# Designing a minibinder against archaeal ribosomal protein eS6

The target is the small ribosomal subunit protein eS6 from Archaea.

Target sequence: MAEVKLVLGSKTGKSYQAVSNLDSFLNKKIGDKLTNLEGFSGYEFEIKGGSDTSGFPMRRDIEGPGRRKPLLTSGAGVKIENRGEKRRKTIRGNTISLDTAQINLKVLTEGKKSLEEMFGKKEAVPAQVKE

Starting binder sequence: DEEEEEELFEDLLMTFRGRLEFLKEELSPEELRRRAERQKENYLDIMRDMGLYDPEYYERMEEVVYRILQ

All structures and binding effects described here come from computation, and none has been measured.

## 1. Met14Trp

Q: What happens to binding of the target when the binder carries Met14Trp?

A: Binding is predicted to improve, and this variant becomes the baseline. In the binder's first helix, Met14 rests against target Val7 and Asn104. Tryptophan keeps both and also reaches Gly9 and Lys48. Its broad ring plausibly covers more of these strands, with room left by the absent side chain of Gly9. The binder also shifts, and its second helix picks up contacts with target Gly55, Phe56 and Ile91.

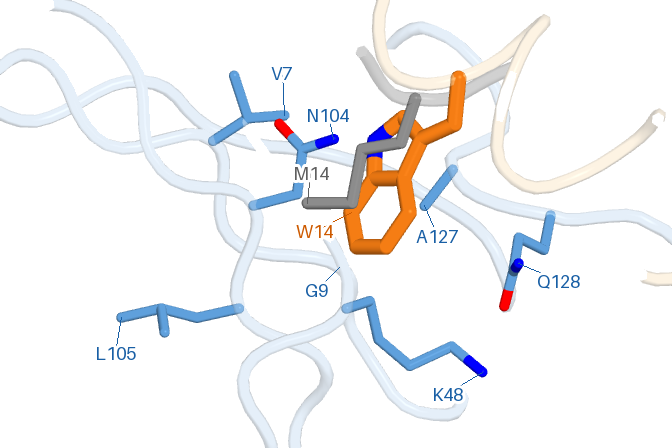
Met14Trp, with the old side chain in gray, the new one in orange and target residues, including Val7, Gly9, Lys48 and Asn104, in blue. Here and below, any dashes link polar atoms that lie close in one sampled model; a bond that most other predictions lack is treated as absent in the text.

## 2. Glu7Asp and Trp14Glu

Q: Would Glu7Asp with Trp14Glu hurt how this binder sticks to the target?

A: Yes, the pair is predicted to hurt, so the baseline stays. The variant has no reliable modelled placement. In the baseline, binder Glu7 only grazes target Lys130, while Trp14 lies across the strands. Trading that ring for a charged group beside target Val7 is the likelier cause, although the substitutions are not tested separately.

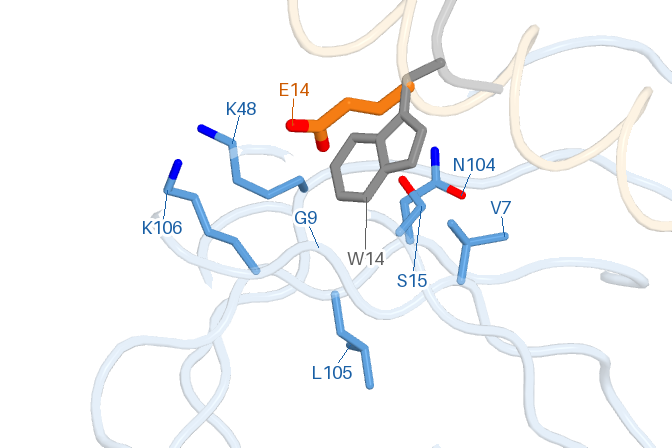
Trp14Glu, shown with target Val7, Gly9, Lys48 and Asn104.

## 3. Arg35Ser

Q: Does the Arg35Ser variant bind the target less or more avidly than the baseline?

A: About equally avidly, by prediction, and it is not kept. Arg35, in the binder's second helix, just brushes target Thr53, and serine finds no lasting partner. Target Gly55 exchanges its contact with binder Gln39 for one with Arg19. The long, charged side chain at position 35 appears to add little.

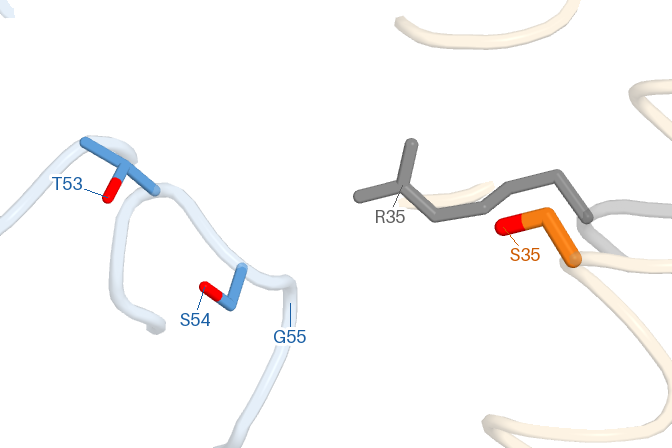
Arg35Ser near target Thr53, Ser54 and Gly55.

## 4. Phe22Ser

Q: Which word fits the Phe22Ser variant's predicted binding: stronger or weaker?

A: Weaker, so Phe22 stays. This ring in the binder's first helix lies against target Lys5, Leu6, Val7, Gln17 and Gln102. With serine, no dependable bound arrangement emerges. A small polar group presumably cannot replace the nonpolar surface that phenylalanine lays over these strands.

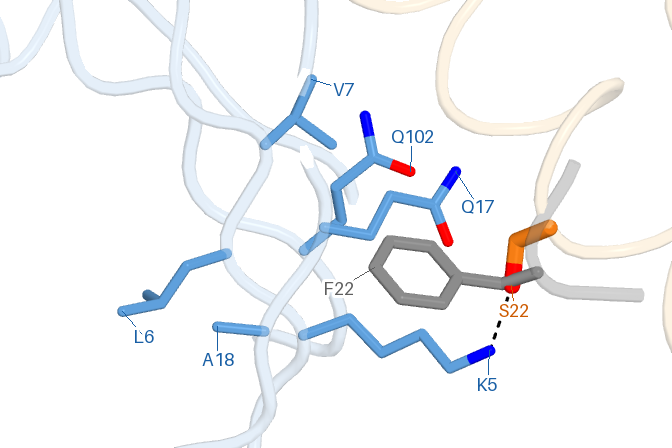
Phe22Ser, shown with target Lys5, Val7, Gln17 and Gln102.

## 5. Asn42Ile

Q: Can you tell me whether Asn42Ile damages the interface?

A: It is expected to benefit binding, and it joins the baseline. Position 42, in the binder's second helix, sits against target Phe56 both before and after. A hydrocarbon side chain probably suits that aromatic ring better than an amide, which gives up favorable interactions with water when buried. The gain comes even though binder Ile46 loses touch with target Ile91.

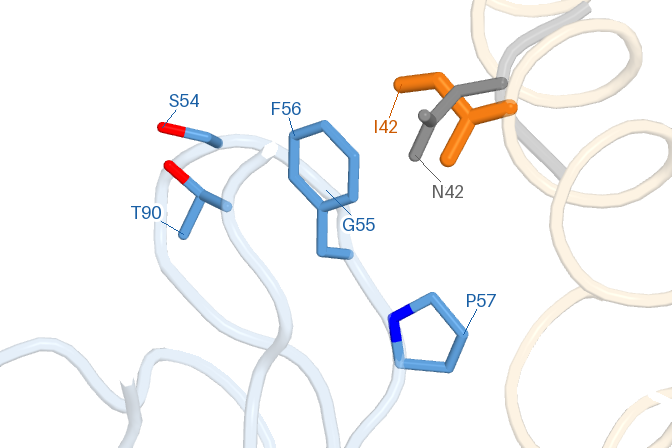
Asn42Ile beside target Gly55, Phe56 and Pro57.

## 6. Tyr43His

Q: What does Tyr43His do to the interaction with the target?

A: Nothing notable; the computed interaction holds, and the baseline keeps tyrosine. Either ring, projecting from the second helix, rests on target Pro57, which suggests that the smaller histidine covers the proline adequately. New contacts from binder Glu10 to target Gln128 and from binder Arg19 to the backbone of target Asp52 bring no clear advantage.

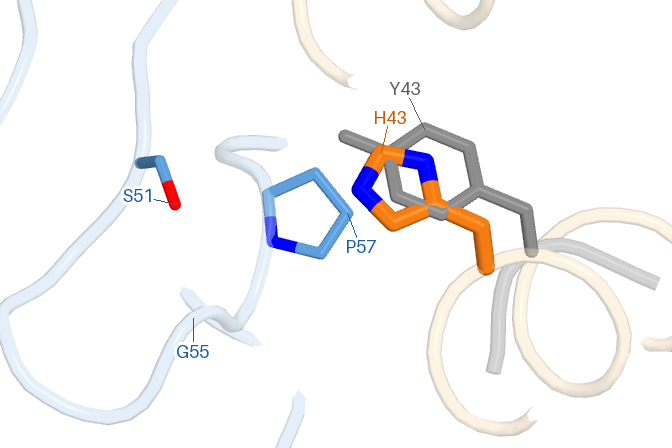
Tyr43His with target Ser51, Gly55 and Pro57.

## 7. Gln39Val

Q: What happens to binding when the binder carries Gln39Val?

A: Predicted binding deteriorates sharply, and the variant is dropped. Gln39 reaches from the binder's second helix to hydrogen-bond with the backbone of target Gly55. Valine is shorter, has no polar side-chain group and makes no stable contact. Binder Trp14 also loses a hydrogen bond to target Ser15, and binder Phe22 parts from target Gln102. In this baseline, the glutamine may help seat the wider interface.

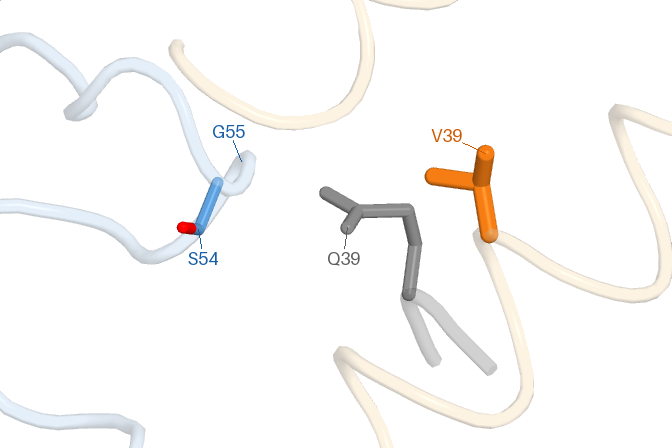
Gln39Val near target Ser54 and Gly55.

## 8. Gly18Thr

Q: Would Gly18Thr hurt how this binder sticks to the target?

A: No, it is predicted to help, and it is carried forward. Gly18, in the binder's first helix, hardly reaches target Val7 and Gln102. Threonine presses against Val7 and hydrogen-bonds to Gln102 and Asn104. Its methyl and hydroxyl groups seem well matched to a spot where nonpolar and amide side chains meet.

Nearby hydrogen bonds rearrange. Binder Arg35 replaces Arg19 at the backbone of target Thr53, while binder Thr15 and Gln39 lose their bonds to target Gln102 and Gly55, respectively.

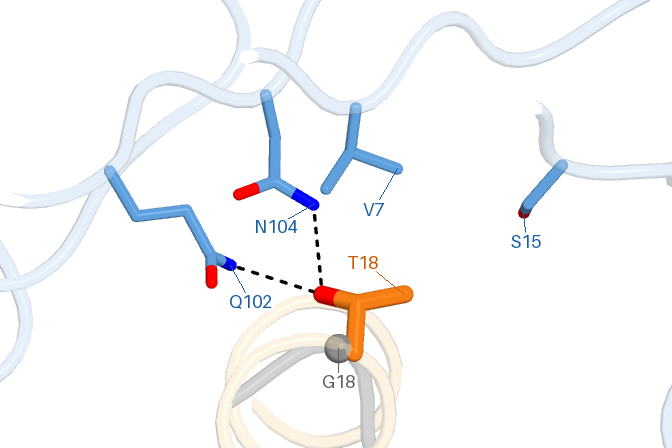
Gly18Thr among target Val7, Ser15, Gln102 and Asn104.

## 9. Glu21Gln

Q: May I ask whether the Glu21Gln variant binds less or more avidly than the baseline?

A: Modelled binding is about equally avid, so Glu21 remains. Acid and amide alike only skim target Gln17 from the first helix, so the charge here seems unimportant. Binder Glu7 gains a salt bridge to target Lys48, and binder Trp14 meets target Leu105, without evident benefit.

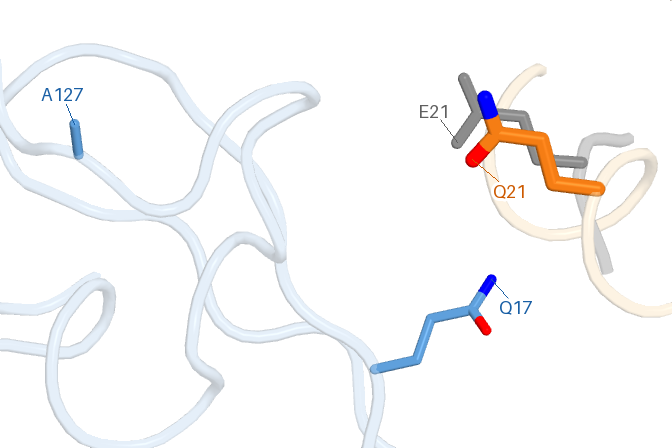
Glu21Gln with target Gln17 and Ala127.

## 10. Trp14Ile and Asp45Gln

Q: Is binding stronger or weaker with Trp14Ile and Asp45Gln together?

A: Much weaker, by prediction, and neither is kept. Binder Trp14 spans target Val7, Gly9, Lys48 and Asn104 and hydrogen-bonds to Ser15, whereas isoleucine merely grazes Asn104. In the second helix, Asp45 forms a salt bridge with target Lys89, which neutral glutamine exchanges for a faint touch on Arg87. The binder shifts, and its Thr18 loses the bond to target Asn104. Lost ring coverage and lost charge pairing could both contribute.

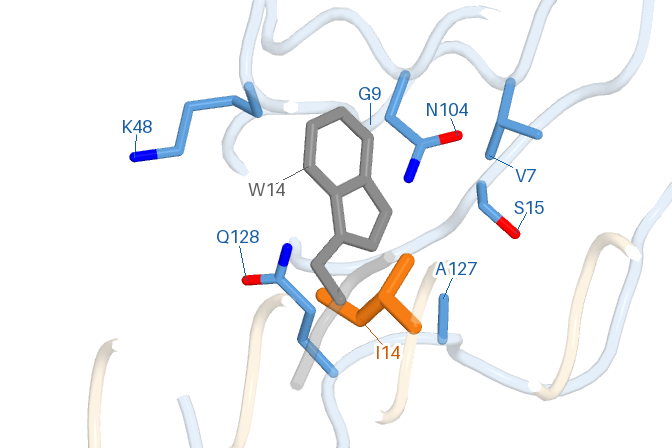
Trp14Ile, shown with target Val7, Gly9, Ser15, Lys48 and Asn104.

## 11. Trp14Met and Arg19Tyr

Q: Does combining Trp14Met with Arg19Tyr damage the interface?

A: Yes, computed binding suffers greatly, and the baseline stands. Methionine retains only a light touch on target Val7. Further along the first helix, Tyr19 keeps arginine's contact with target Ser51 and the backbone hydrogen bond to Gln102. It stops packing against Gln102 but adds Gly55 and a bond to the Thr53 backbone. Since variant 1 favors tryptophan over methionine, position 14 probably explains much of the loss, and tyrosine's own effect is unresolved.

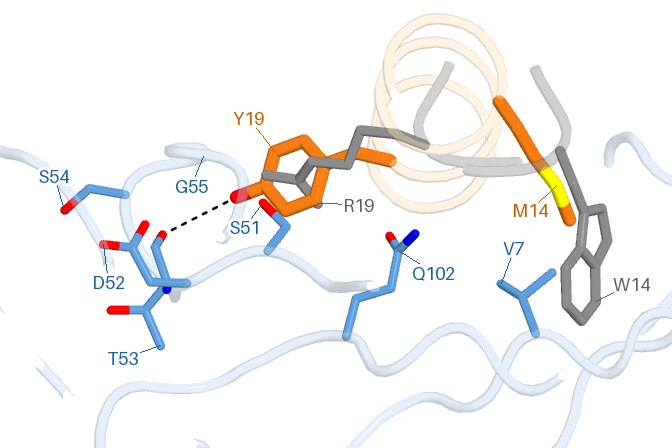
Arg19Tyr and Trp14Met with target Val7, Ser51, Thr53, Gly55 and Gln102.

## 12. Arg67His

Q: What does Arg67His do to the interaction?

A: The predicted interaction holds, and the substitution is not adopted. Position 67 lies in the binder's third helix, where neither side chain has a persistent target partner. That is probably why the change in size and charge matters so little.

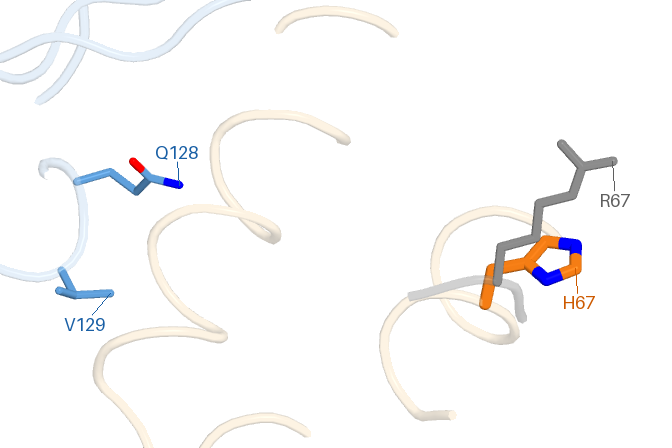
Arg67His, shown with target Gln128 and Val129.

## 13. Arg35Gln

Q: What happens to binding when the binder carries Arg35Gln?

A: Binding is expected to stay level, and the baseline is unchanged. Binder Arg35 now hydrogen-bonds to the backbone of target Thr53, and glutamine gives that up with no replacement. Binder Arg19 also releases target Gln102, while binder Glu7 pairs with target Lys48. Either the bond to the Thr53 loop is worth little or gains elsewhere offset it.

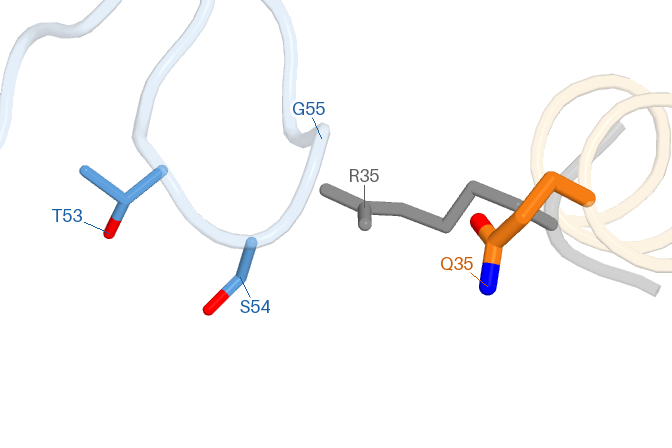
Arg35Gln near target Thr53, Ser54 and Gly55.

## 14. Tyr66Arg

Q: Would Tyr66Arg hurt how this binder sticks to the target?

A: No, no real effect is predicted, and Tyr66 stays. Neither the ring nor the charged chain engages the target steadily from this third-helix position. Binder Trp14 adds a contact with target Leu105, but as in variant 9, this appears to make little difference.

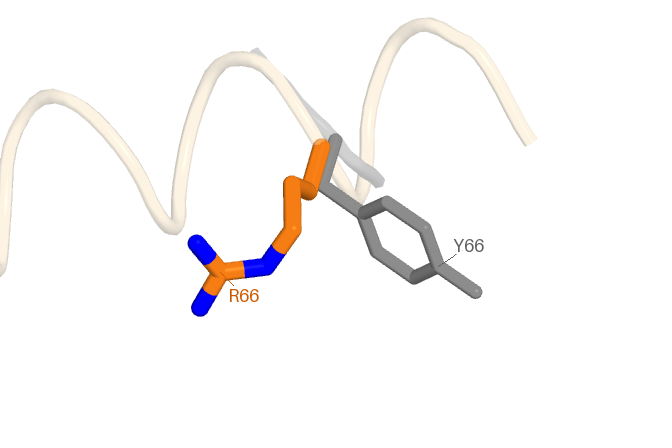
Tyr66Arg, with no target residue close enough to be drawn.

## 15. Arg35Asn and Gln39Thr

Q: Does the variant with Arg35Asn and Gln39Thr bind less or more avidly than the baseline?

A: About equally avidly, as modelled, and neither substitution is retained. In the binder's second helix, Asn35 lacks arginine's bond to target Thr53, and Thr39 only brushes target Gly55, where glutamine sits closely. The contrast with Gln39Val may reflect the starting point, since Gln39 in this baseline has no hydrogen bond to lose. Threonine is also more polar than valine, and these variants cannot separate the explanations.

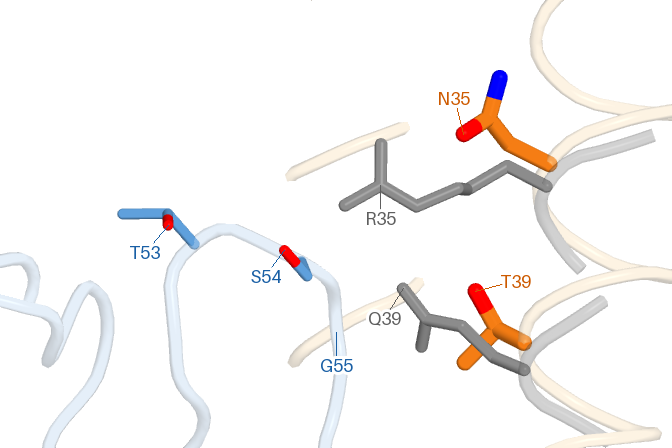
Arg35Asn and Gln39Thr beside target Thr53, Ser54 and Gly55.

## 16. Glu25Asp

Q: Which word fits the Glu25Asp variant's predicted binding: stronger or weaker?

A: Neither; it is about equal, so Glu25 remains. Both acids make only glancing contact with target Gln17 from the first helix. Shortening the side chain while keeping its charge seems to disturb little at this edge of the interface.

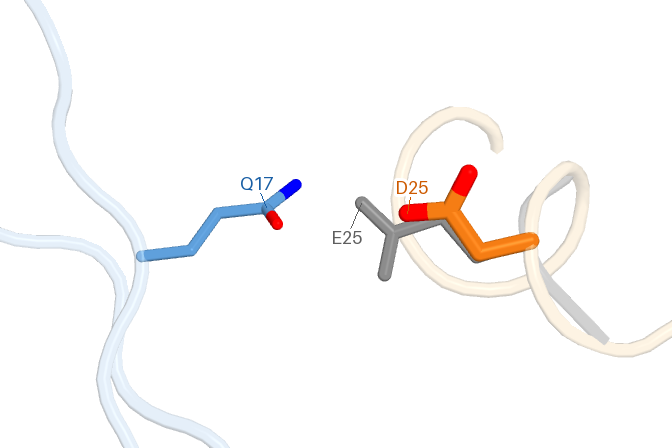
Glu25Asp near target Gln17.

## 17. Trp14Ser

Q: Can you tell me whether Trp14Ser damages the interface?

A: Yes, binding is predicted to suffer badly, and tryptophan stays. Serine holds none of the ring's contacts with target Val7, Gly9, Ser15, Lys48 or Asn104. The binder moves, its Thr15 leaving target Gly50 and taking over from Thr18 as the hydrogen-bond partner of target Asn104. This lone substitution isolates the importance of position 14, where a small hydroxyl side chain apparently lacks the necessary reach and surface.

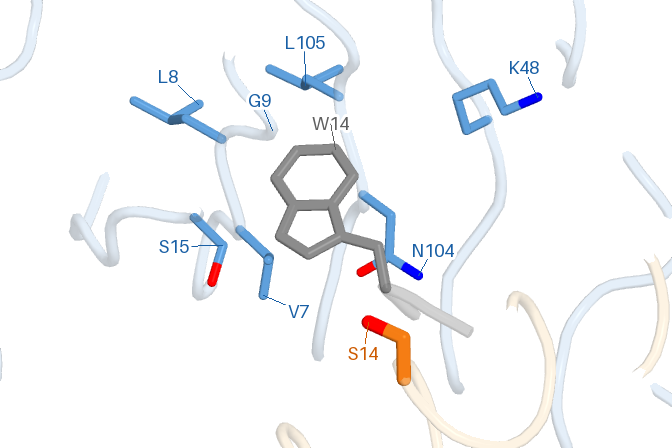
Trp14Ser with target Val7, Gly9, Ser15, Lys48 and Asn104.

## 18. Phe22Ile and Ile46Thr

Q: What do Phe22Ile and Ile46Thr together do to the interaction?

A: They tighten the computed interaction, and both enter the baseline. Binder Ile22 keeps contact with target Lys5, Gln17 and Gln102 but gives up Leu6 and Val7. Unlike serine, it may retain enough nonpolar bulk for this patch. In the second helix, Thr46 lies against target Pro57 and Arg59 as isoleucine does, and its polarity may suit the charged neighbor.

Binder Gln39 regains its bond to the target Gly55 backbone, and binder Asp49 switches its salt bridge from target Arg59 to Lys89. The contacts offer no single clear cause, and neither substitution can be credited alone.

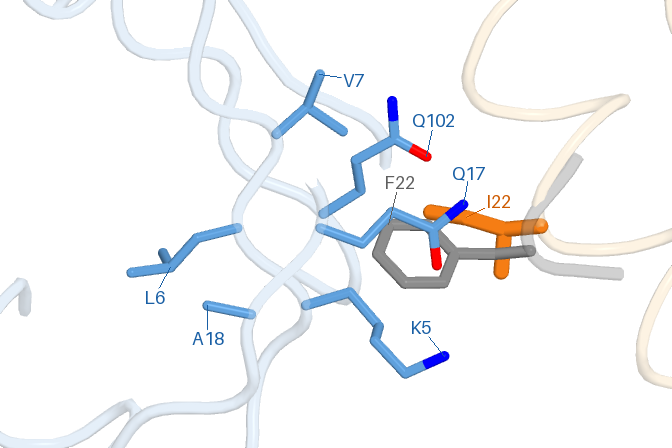
Phe22Ile, shown with target Lys5, Val7, Gln17 and Gln102.

## What this target wants from a binder

The best design carries Met14Trp, Gly18Thr, Phe22Ile, Asn42Ile and Ile46Thr. It is predicted to bind far better than the starting design, with a confidently modelled interface.

Final binder sequence: DEEEEEELFEDLLWTFRTRLEILKEELSPEELRRRAERQKEIYLDTMRDMGLYDPEYYERMEEVVYRILQ

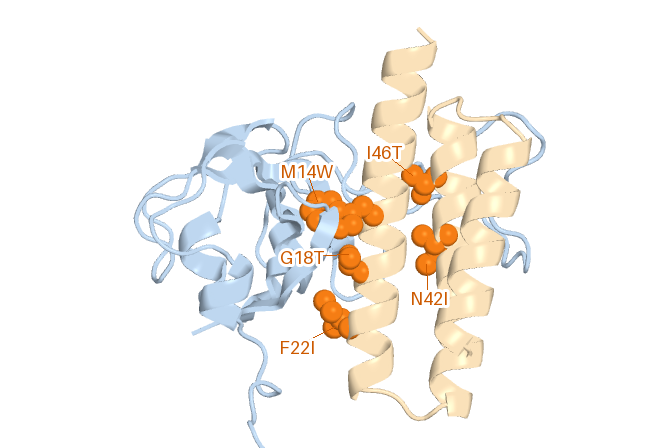
The whole final complex, with the target in pale blue, the binder in pale orange and the side chains that differ from the start as orange spheres.

Along the binder's first helix, the predictions favor side chains that cover the target's strands. The clearest preference is tryptophan at 14, spread over target Val7, Gly9, Lys48 and Asn104 and hydrogen-bonded to Ser15. Threonine at 18 combines packing on target Val7 with bonds to Gln102 and Asn104, and position 22 favors a sizable hydrophobic group. Binder Asp11 pairs with target Lys48 and binder Thr15 rests on target Gly50, though neither is varied.

Along the second helix, they favor a close fit to the target loop from Gly55 to Arg59. That means glutamine at 39 to reach the Gly55 backbone, a hydrophobic side chain at 42 against Phe56, and tyrosine or histidine at 43 on Pro57. Threonine at 46 is supported only in company with Ile22.

The predictions argue against smaller or charged replacements for binder Trp14, serine at 22, and valine at 39 where glutamine holds the loop. They show little to gain from the substitutions tried at binder positions 21, 25, 35, 66 and 67.